Engineer: The target is archaeal small ribosomal subunit protein uS5.

Target sequence: MAEEVPVSNVEEWKPRTKIGQLVKEGKITSIKELYARNMSIAEPEIIDVLLPNMKYEVIDIGMVQKQTDAGELSRYKVLVVMGNYDGYVSIGVGKSKQLRVAIQKAIRDAKMHVIPVRRGCGSWECTCGESHSLPFLVSGKSGSAEVVLRPAPKGTGLVAGGVLKTLLTYAGIKDVWSFSRGETRTTDNFIMAGYRALYNTYKFVTPVDWARRR

Starting binder: GPYSNLTEEEKEELFRLLLKKDLREIKIYVPSKTDEQIIEIAKRMFEFFLREGYTKEQIREFINQ

The predicted pose of the binder on its target:
């Protein structure tokens, strides 16, 4: 179930980066300007100002631990998906002894990893002109996991399982076929592979890629 | 498991206590998780404790925090 993303108090925010200063001063008013200038989101408050309608969902809760002679430090590891259902999506990871704090850290982490997702109608069976799917096939890898996303005609729905379907939903994709390869039980790698595939919707076609066209 | 000093009865008791903690805490902070999802989370947490060689006392310390 989607939850509202907590929004920080912008008036009390003291930016630590030049990008943050520009956003607070109102000199950058659209997140598209950041991506056009290849600027990074180094402060979560940048997203709070530029994309205030984000939602999130906890997709995994696990443990991380380092065993020591002095005792054991058990920490929750929380994985979240965040997005606006309309072309912007992220994933975040948080770790803490307290579950509540791990969730808060994951949300903060996700705000700094928001990416634009290019949508379109790239299926050969569909000429509707609406941005319900992807404009072309994309893929992503993380560890041994690989995710391939293929445009699908209107009405297909999200042919994807588990956390990948959640990621696609938060990105605002309505119709897509997905294929997974490798280790999918490691949720981190699986969702990161999906995230990287979506990242490639804007990072596509170089002169090298054209030369390799087959 | 092969690296655990825990009896099967101790494992069963510790898992039930861990599950009780997870059902309470996860329902508070992630109310959208179903009981079945929380059970799977607890199973993975317990498998982690056994795989990493945690003692009974260490597991109880986590449960009681």
């Amino acid at each position: 179930m989607a939850e509202e993303v907590p929004v920080s108090n912008v008036e009390e925010w003291k930016p630590r980066t030049k990008i943050g200063q520009l956003v607070k001063e109102g000199k950058i008013t659209s997140i598209k300007e950041l991506y056009a200038r290849n600027m990074s989101i180094a402060e979560p408050e940048i997203i709070d100002v530029l994309l205030p309608n984000m939602k999130y969902e906890v997709i995994d809760i696990g443990m991380v631990q380092k065993q020591t002679d002095a005792g054991e430090l058990s920490r929750y590891k929380v994985l979240v998906v965040m997005g606006n259902y309309d072309g912007y999506v992220s994933i975040g990871v948080g770790k803490s002894k307290q579950l509540r704090v791990a969730i808060q850290k994951a949300i903060r982490d996700a705000k700094m990893h928001v990416i634009p997702v290019r949508r379109g109608c790239g299926s050969w069976e569909c000429t509707c002109g609406e941005s319900h799917s992807l404009p072309f096939l994309v893929s992503g890898k993380s560890g041994s996991a690989e995710v391939v996303l293929r445009p699908a005609p209107k009405g297909t729905g999200l042919v994807a399982g588990g956390v990948l379907k959640t990621l696609l939903t938060y990105a605002g994709i309505k119709d897509v076929w997905s294929f997974s390869r490798g280790e999918t039980r490691t949720t981190d790698n699986f969702i990161m592979a999906g995230y990287r595939a979506l990242y490639n919707t804007y990072k596509f076609v170089t002169p090298v890629d054209w030369a390799r066209r087959r | 498991g092969p690296y655990s000093n825990l009896t099967e009865e101790e494992k069963e008791e510790l898992f039930r206590l861990l599950l009780k903690k997870d059902l309470r805490e996860i329902k508070i902070y992630v109310p959208s998780k179903t009981d079945e999802q929380i059970i799977e989370i607890a199973k993975r947490m317990f498998e982690f404790f056994l795989r990493e060689g945690y003692t009974k006392e260490q597991i109880r310390e986590f449960i009681n925090q």

Analyst: All structures and outcomes here are computed predictions, untested by experiment.

Engineer: The first mutant changes the binder's I to F at position 41 and F to Y at position 49. I41 rests on target I61, while F49 grazes target M63 and S74. What happens?

Analyst: It is expected to be a weaker binder. No reliable pose emerges, so crowding by the larger side chains is only a guess.

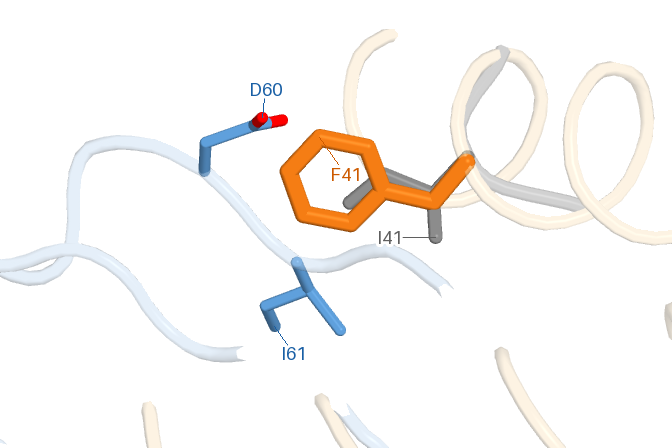
I to F at position 41, overlaid on the earlier pose near target D60 and I61, with the old side chain gray, the new orange and target residues blue. Dashes in these pictures mark polar contacts in a single prediction; the text goes by what most predictions agree on, which may be fewer bonds.

Engineer: What about Y to H at position 29 and R to A at position 44? Y29 lies against target L99 and R100, and R44 forms a salt bridge with target D60.

Analyst: Expect a much weaker binder. Its placement is uncertain, but alanine cannot keep that bridge, and histidine offers less packing surface.

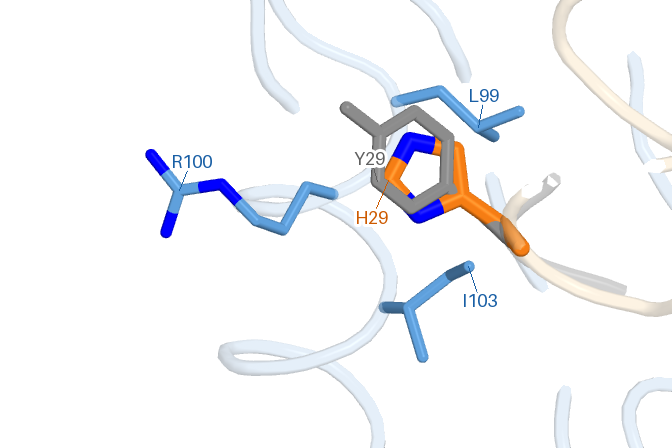
Y to H at position 29, overlaid on the earlier pose near target L99, R100 and I103.

Engineer: And K to L at position 33 with F to Y at position 62? K33 hydrogen-bonds to target V58's backbone; F62 sits against target M63, S74 and Y76.

Analyst: Predicted binding is weaker. Without a dependable pose, contacts cannot say why.

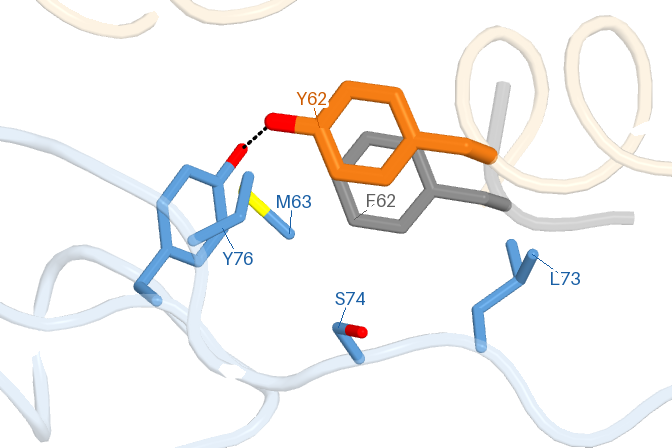
F to Y at position 62, near target M63, S74 and Y76.

Engineer: Next is P to N at position 31 and Y to H at position 54. P31 brushes target E3, and Y54 leans on and hydrogen-bonds to target Q65.

Analyst: This mutant is expected to bind far more weakly. It has no trustworthy pose; both edits fall in loops and might alter their shape.

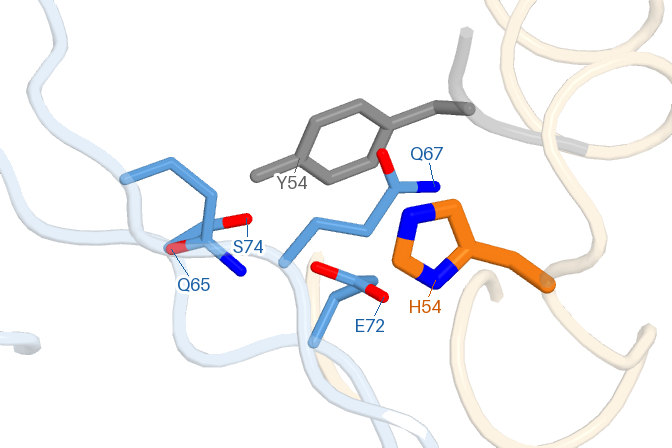
Y to H at position 54, overlaid on the earlier pose near target Q65 and E72.

Engineer: How about F to W at position 48 and K to A at position 56? F48, in helix 2, covers target M63, V64 and Q65; K56 makes no lasting contact.

Analyst: A stronger binder is expected, and it becomes the template for further edits. W48 keeps those contacts and adds target S74, so its broader ring probably covers the strands better, though A56 may contribute.

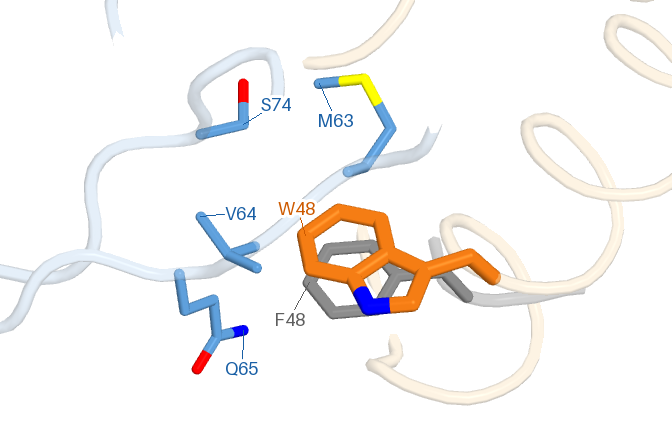
F to W at position 48, near target M63, V64, Q65 and S74.

Engineer: Then D to S at position 22 and Y to K at position 54? D22 skims target Y76, and Y54 hydrogen-bonds to target Q65.

Analyst: This is expected to be a much stronger binder, and both edits join the template. K54 keeps the hydrogen bond and adds a salt bridge to target E72, while S22 has no steady partner. Nearby, binder M45, F62 and Q65 gain packing on target Y76, S74 and K97, respectively. Charge pairing plausibly helps, but neither edit is isolated.

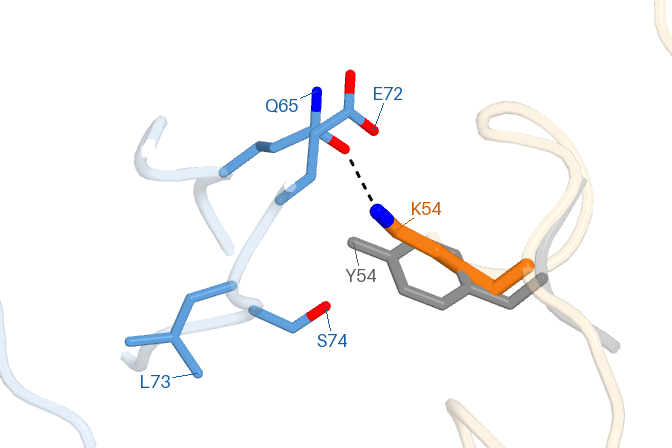
Y to K at position 54, near target Q65 and E72.

Engineer: What of S to P at position 32 and F to W at position 62? S32 touches target M1, and F62 meets target M63, S74 and Y76.

Analyst: Much weaker binding is predicted. Those contacts persist, and W62 adds target R75, so they leave the drop unexplained. Proline may strain the loop, or tryptophan may fit poorly.

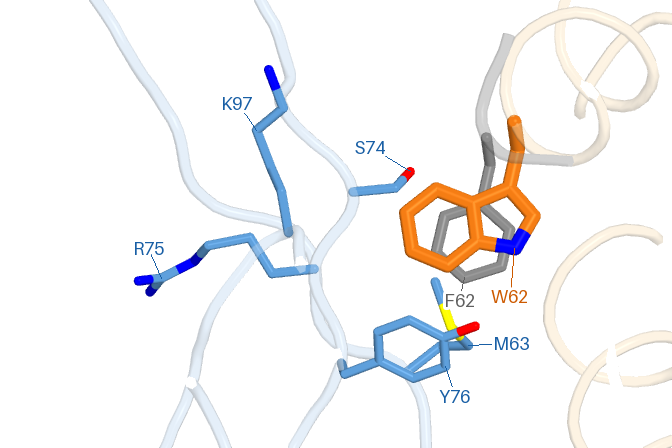
F to W at position 62, near target M63, S74, R75 and Y76.

Engineer: And K to M at position 21 with F to T at position 62? K21 just reaches target Y76, part of the patch under F62.

Analyst: The expectation is a far weaker binder. M21 contacts target Y76 and L99, while binder E25 trades its hydrogen bond to Y76 for contacts with target L99 and R100. T62 touches Y76 and makes a backbone hydrogen bond with it, but leaves target M63 and S74. That lost coverage may be costly.

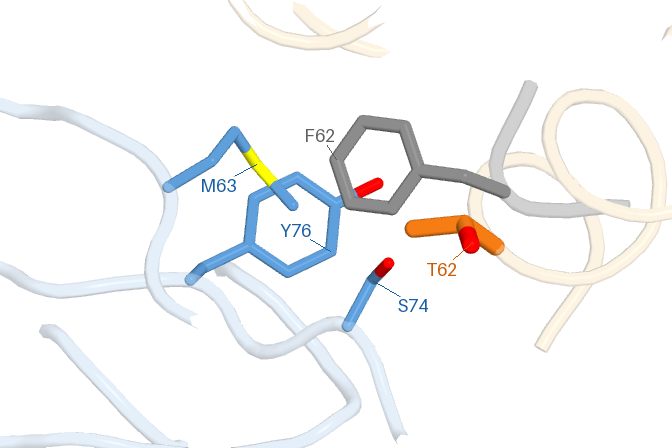
F to T at position 62, near target M63, S74 and Y76.

Engineer: Now I to A at position 26 and M to F at position 45. I26 contacts target I61 and L99; M45 contacts target M63 and Y76.

Analyst: Predicted binding weakens sharply. F45 adds target I61 and G62, but A26 loses its contacts and binder F62 leaves target S74. Lost hydrophobic packing or the bulkier ring could be responsible.

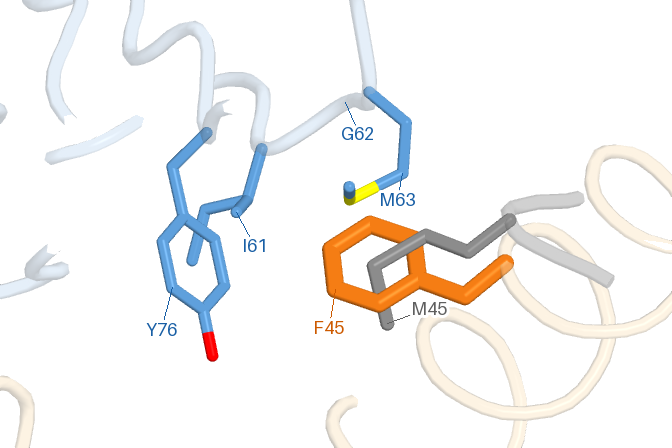
M to F at position 45, near target I61, G62, M63 and Y76.

Engineer: What about E to R at position 52 and K to S at position 54? E52 grazes target Q65, and K54 bonds with target Q65 and E72.

Analyst: It is expected to bind about equally well, so the template stays. S54 lets go, while R52 takes over the hydrogen bond and salt bridge. Apparently either position can supply the positive charge.

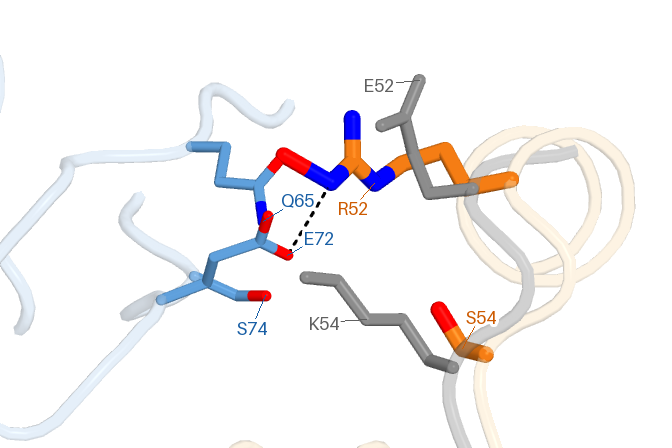
E to R at position 52 and K to S at position 54, near target Q65 and E72.

Engineer: Next, M to H at position 45 and Q to I at position 65. M45 lies on target M63 and Y76; binder Q65 touches target K97 and hydrogen-bonds to its backbone.

Analyst: This mutant is expected to be a stronger binder and becomes the template. H45 keeps methionine's contacts, adds target I61 and G62, and hydrogen-bonds to I61's backbone. I65 retains only the packing on K97. Histidine may suit the strand's exposed backbone, though either edit could explain the gain.

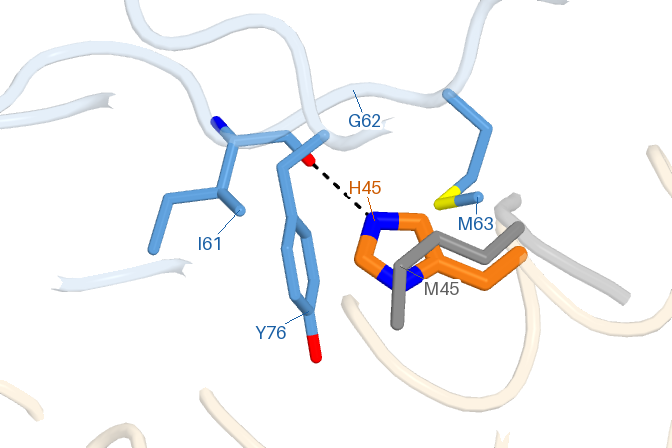
M to H at position 45, near target I61, G62, M63 and Y76.

Engineer: And Y to D at position 29 with I to P at position 41? Y29 covers target L99 and R100, and I41 meets target I61.

Analyst: A much weaker binder is predicted. Its pose is unresolved, but proline probably disrupts helix 2, and aspartate is a poor partner for leucine.

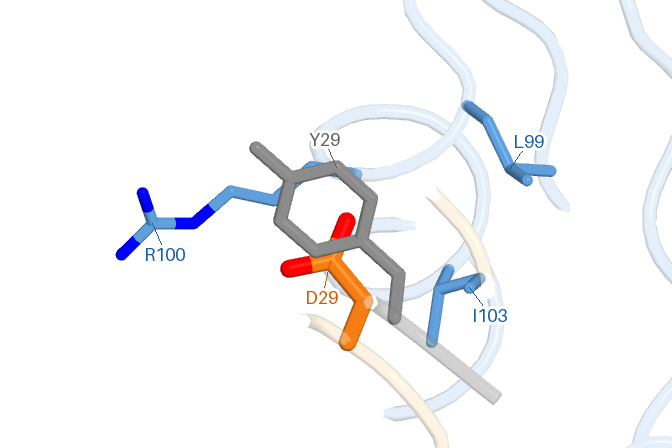
Y to D at position 29, near target L99, R100 and I103.

Engineer: How about F to Y at position 49 and F to M at position 62? Both rings touch target M63, with F62 also on target S74 and Y76.

Analyst: Expected binding is far weaker. Y49 still meets M63, but M62 keeps only S74, and binder K21 loses target Y76. A flexible chain seemingly cannot replace the ring at 62.

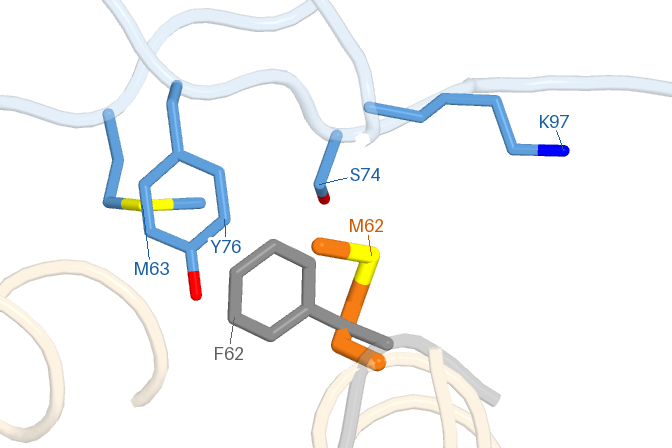
F to M at position 62, near target M63, S74 and Y76.

Engineer: Then E to V at position 25 and H to V at position 45? E25 hydrogen-bonds to target Y76; H45 spans target I61 through M63, plus Y76.

Analyst: That is expected to be a weaker binder. V25 touches target L99, and V45 only M63. Both hydrogen bonds disappear along with some packing, which may explain it.

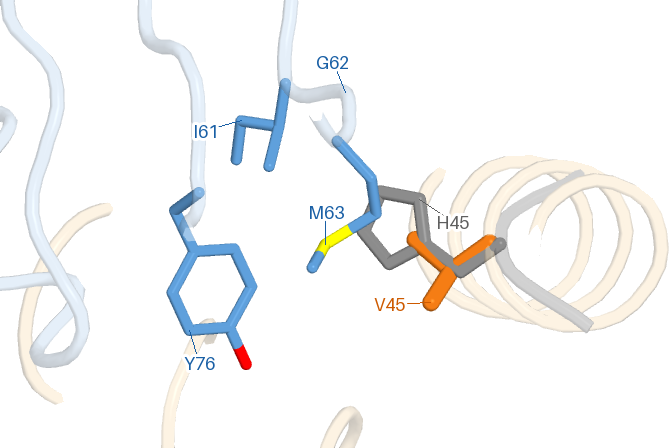
H to V at position 45, near target I61, G62, M63 and Y76.

Engineer: What of H to N at position 45 and T to S at position 55? H45 has those same partners, and T55 has no regular one.

Analyst: Predicted binding is essentially unchanged, and the template stays. N45 touches just target G62 and M63, S55 remains free, and binder E25 gains target L99. This suggests histidine's hydrogen bond is dispensable.

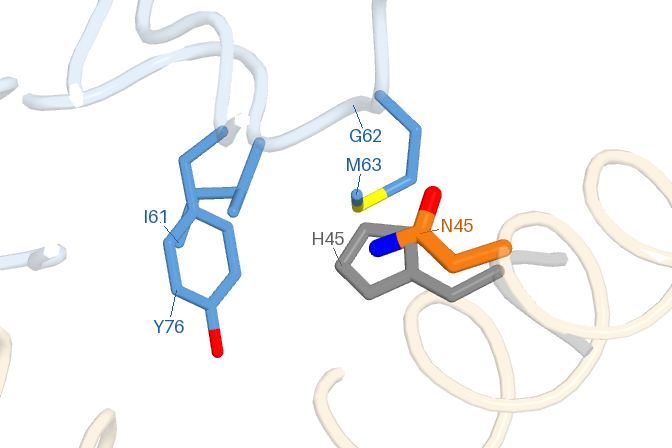
H to N at position 45, near target I61, G62, M63 and Y76.

Engineer: And K to I at position 21 with F to M at position 49? K21 rests on target Y76, and F49 on target M63.

Analyst: Expect a far weaker binder. No convincing pose emerges, leaving the cause unclear.

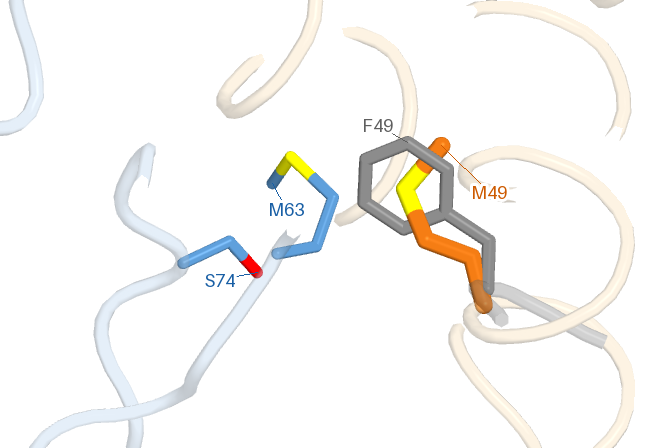
F to M at position 49, overlaid on the earlier pose near target M63 and S74.

Engineer: What about E to N at position 25 and F to Y at position 62? E25 hydrogen-bonds to target Y76, and F62 covers target M63, S74 and Y76.

Analyst: The prediction is much weaker binding. Both new residues hydrogen-bond to Y76, and N25 touches target L99. However, Y62 loses S74, binder K21 loses Y76, and binder F49 loses M63. The added hydroxyl may disturb this packing.

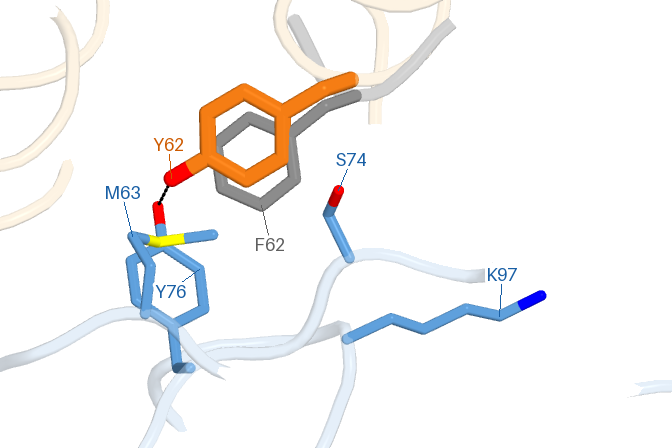
F to Y at position 62, near target M63, S74 and Y76.

Engineer: Which design comes out best overall?

Analyst: The template carrying S22, H45, W48, K54, A56 and I65. Its modelled interface is confident, and it is expected to be a much stronger binder than the start.

Final binder: GPYSNLTEEEKEELFRLLLKKSLREIKIYVPSKTDEQIIEIAKRHFEWFLREGKTAEQIREFINI

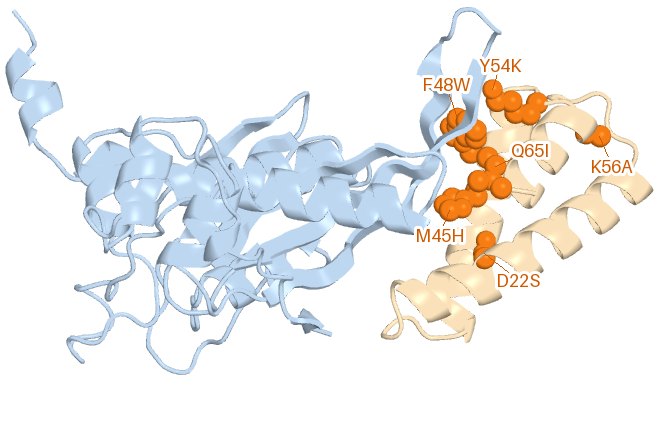
The final complex, with the target pale blue, the binder pale orange and changed side chains as orange spheres.

Engineer: What does this target want from a binder?

Analyst: The edits come in pairs, so individual preferences are inferred. The predictions favor aromatic packing around target M63, using binder W48, F49 and F62; in the final design, W48 also hydrogen-bonds to M63's backbone. They favor a positive charge near target E72, from K54 or R52, and a polar H or N at position 45 beside target G62.

They also favor keeping the binder's hydrophobic I26, Y29 and I41 over target I61 and L99, along with polar links from binder E25, K33 and R44 to target Y76, V58 and D60, respectively. They argue against shrinking those hydrophobic residues, putting proline in helix 2, or replacing F62: every mutant with Y, W, T or M there is predicted to bind more weakly.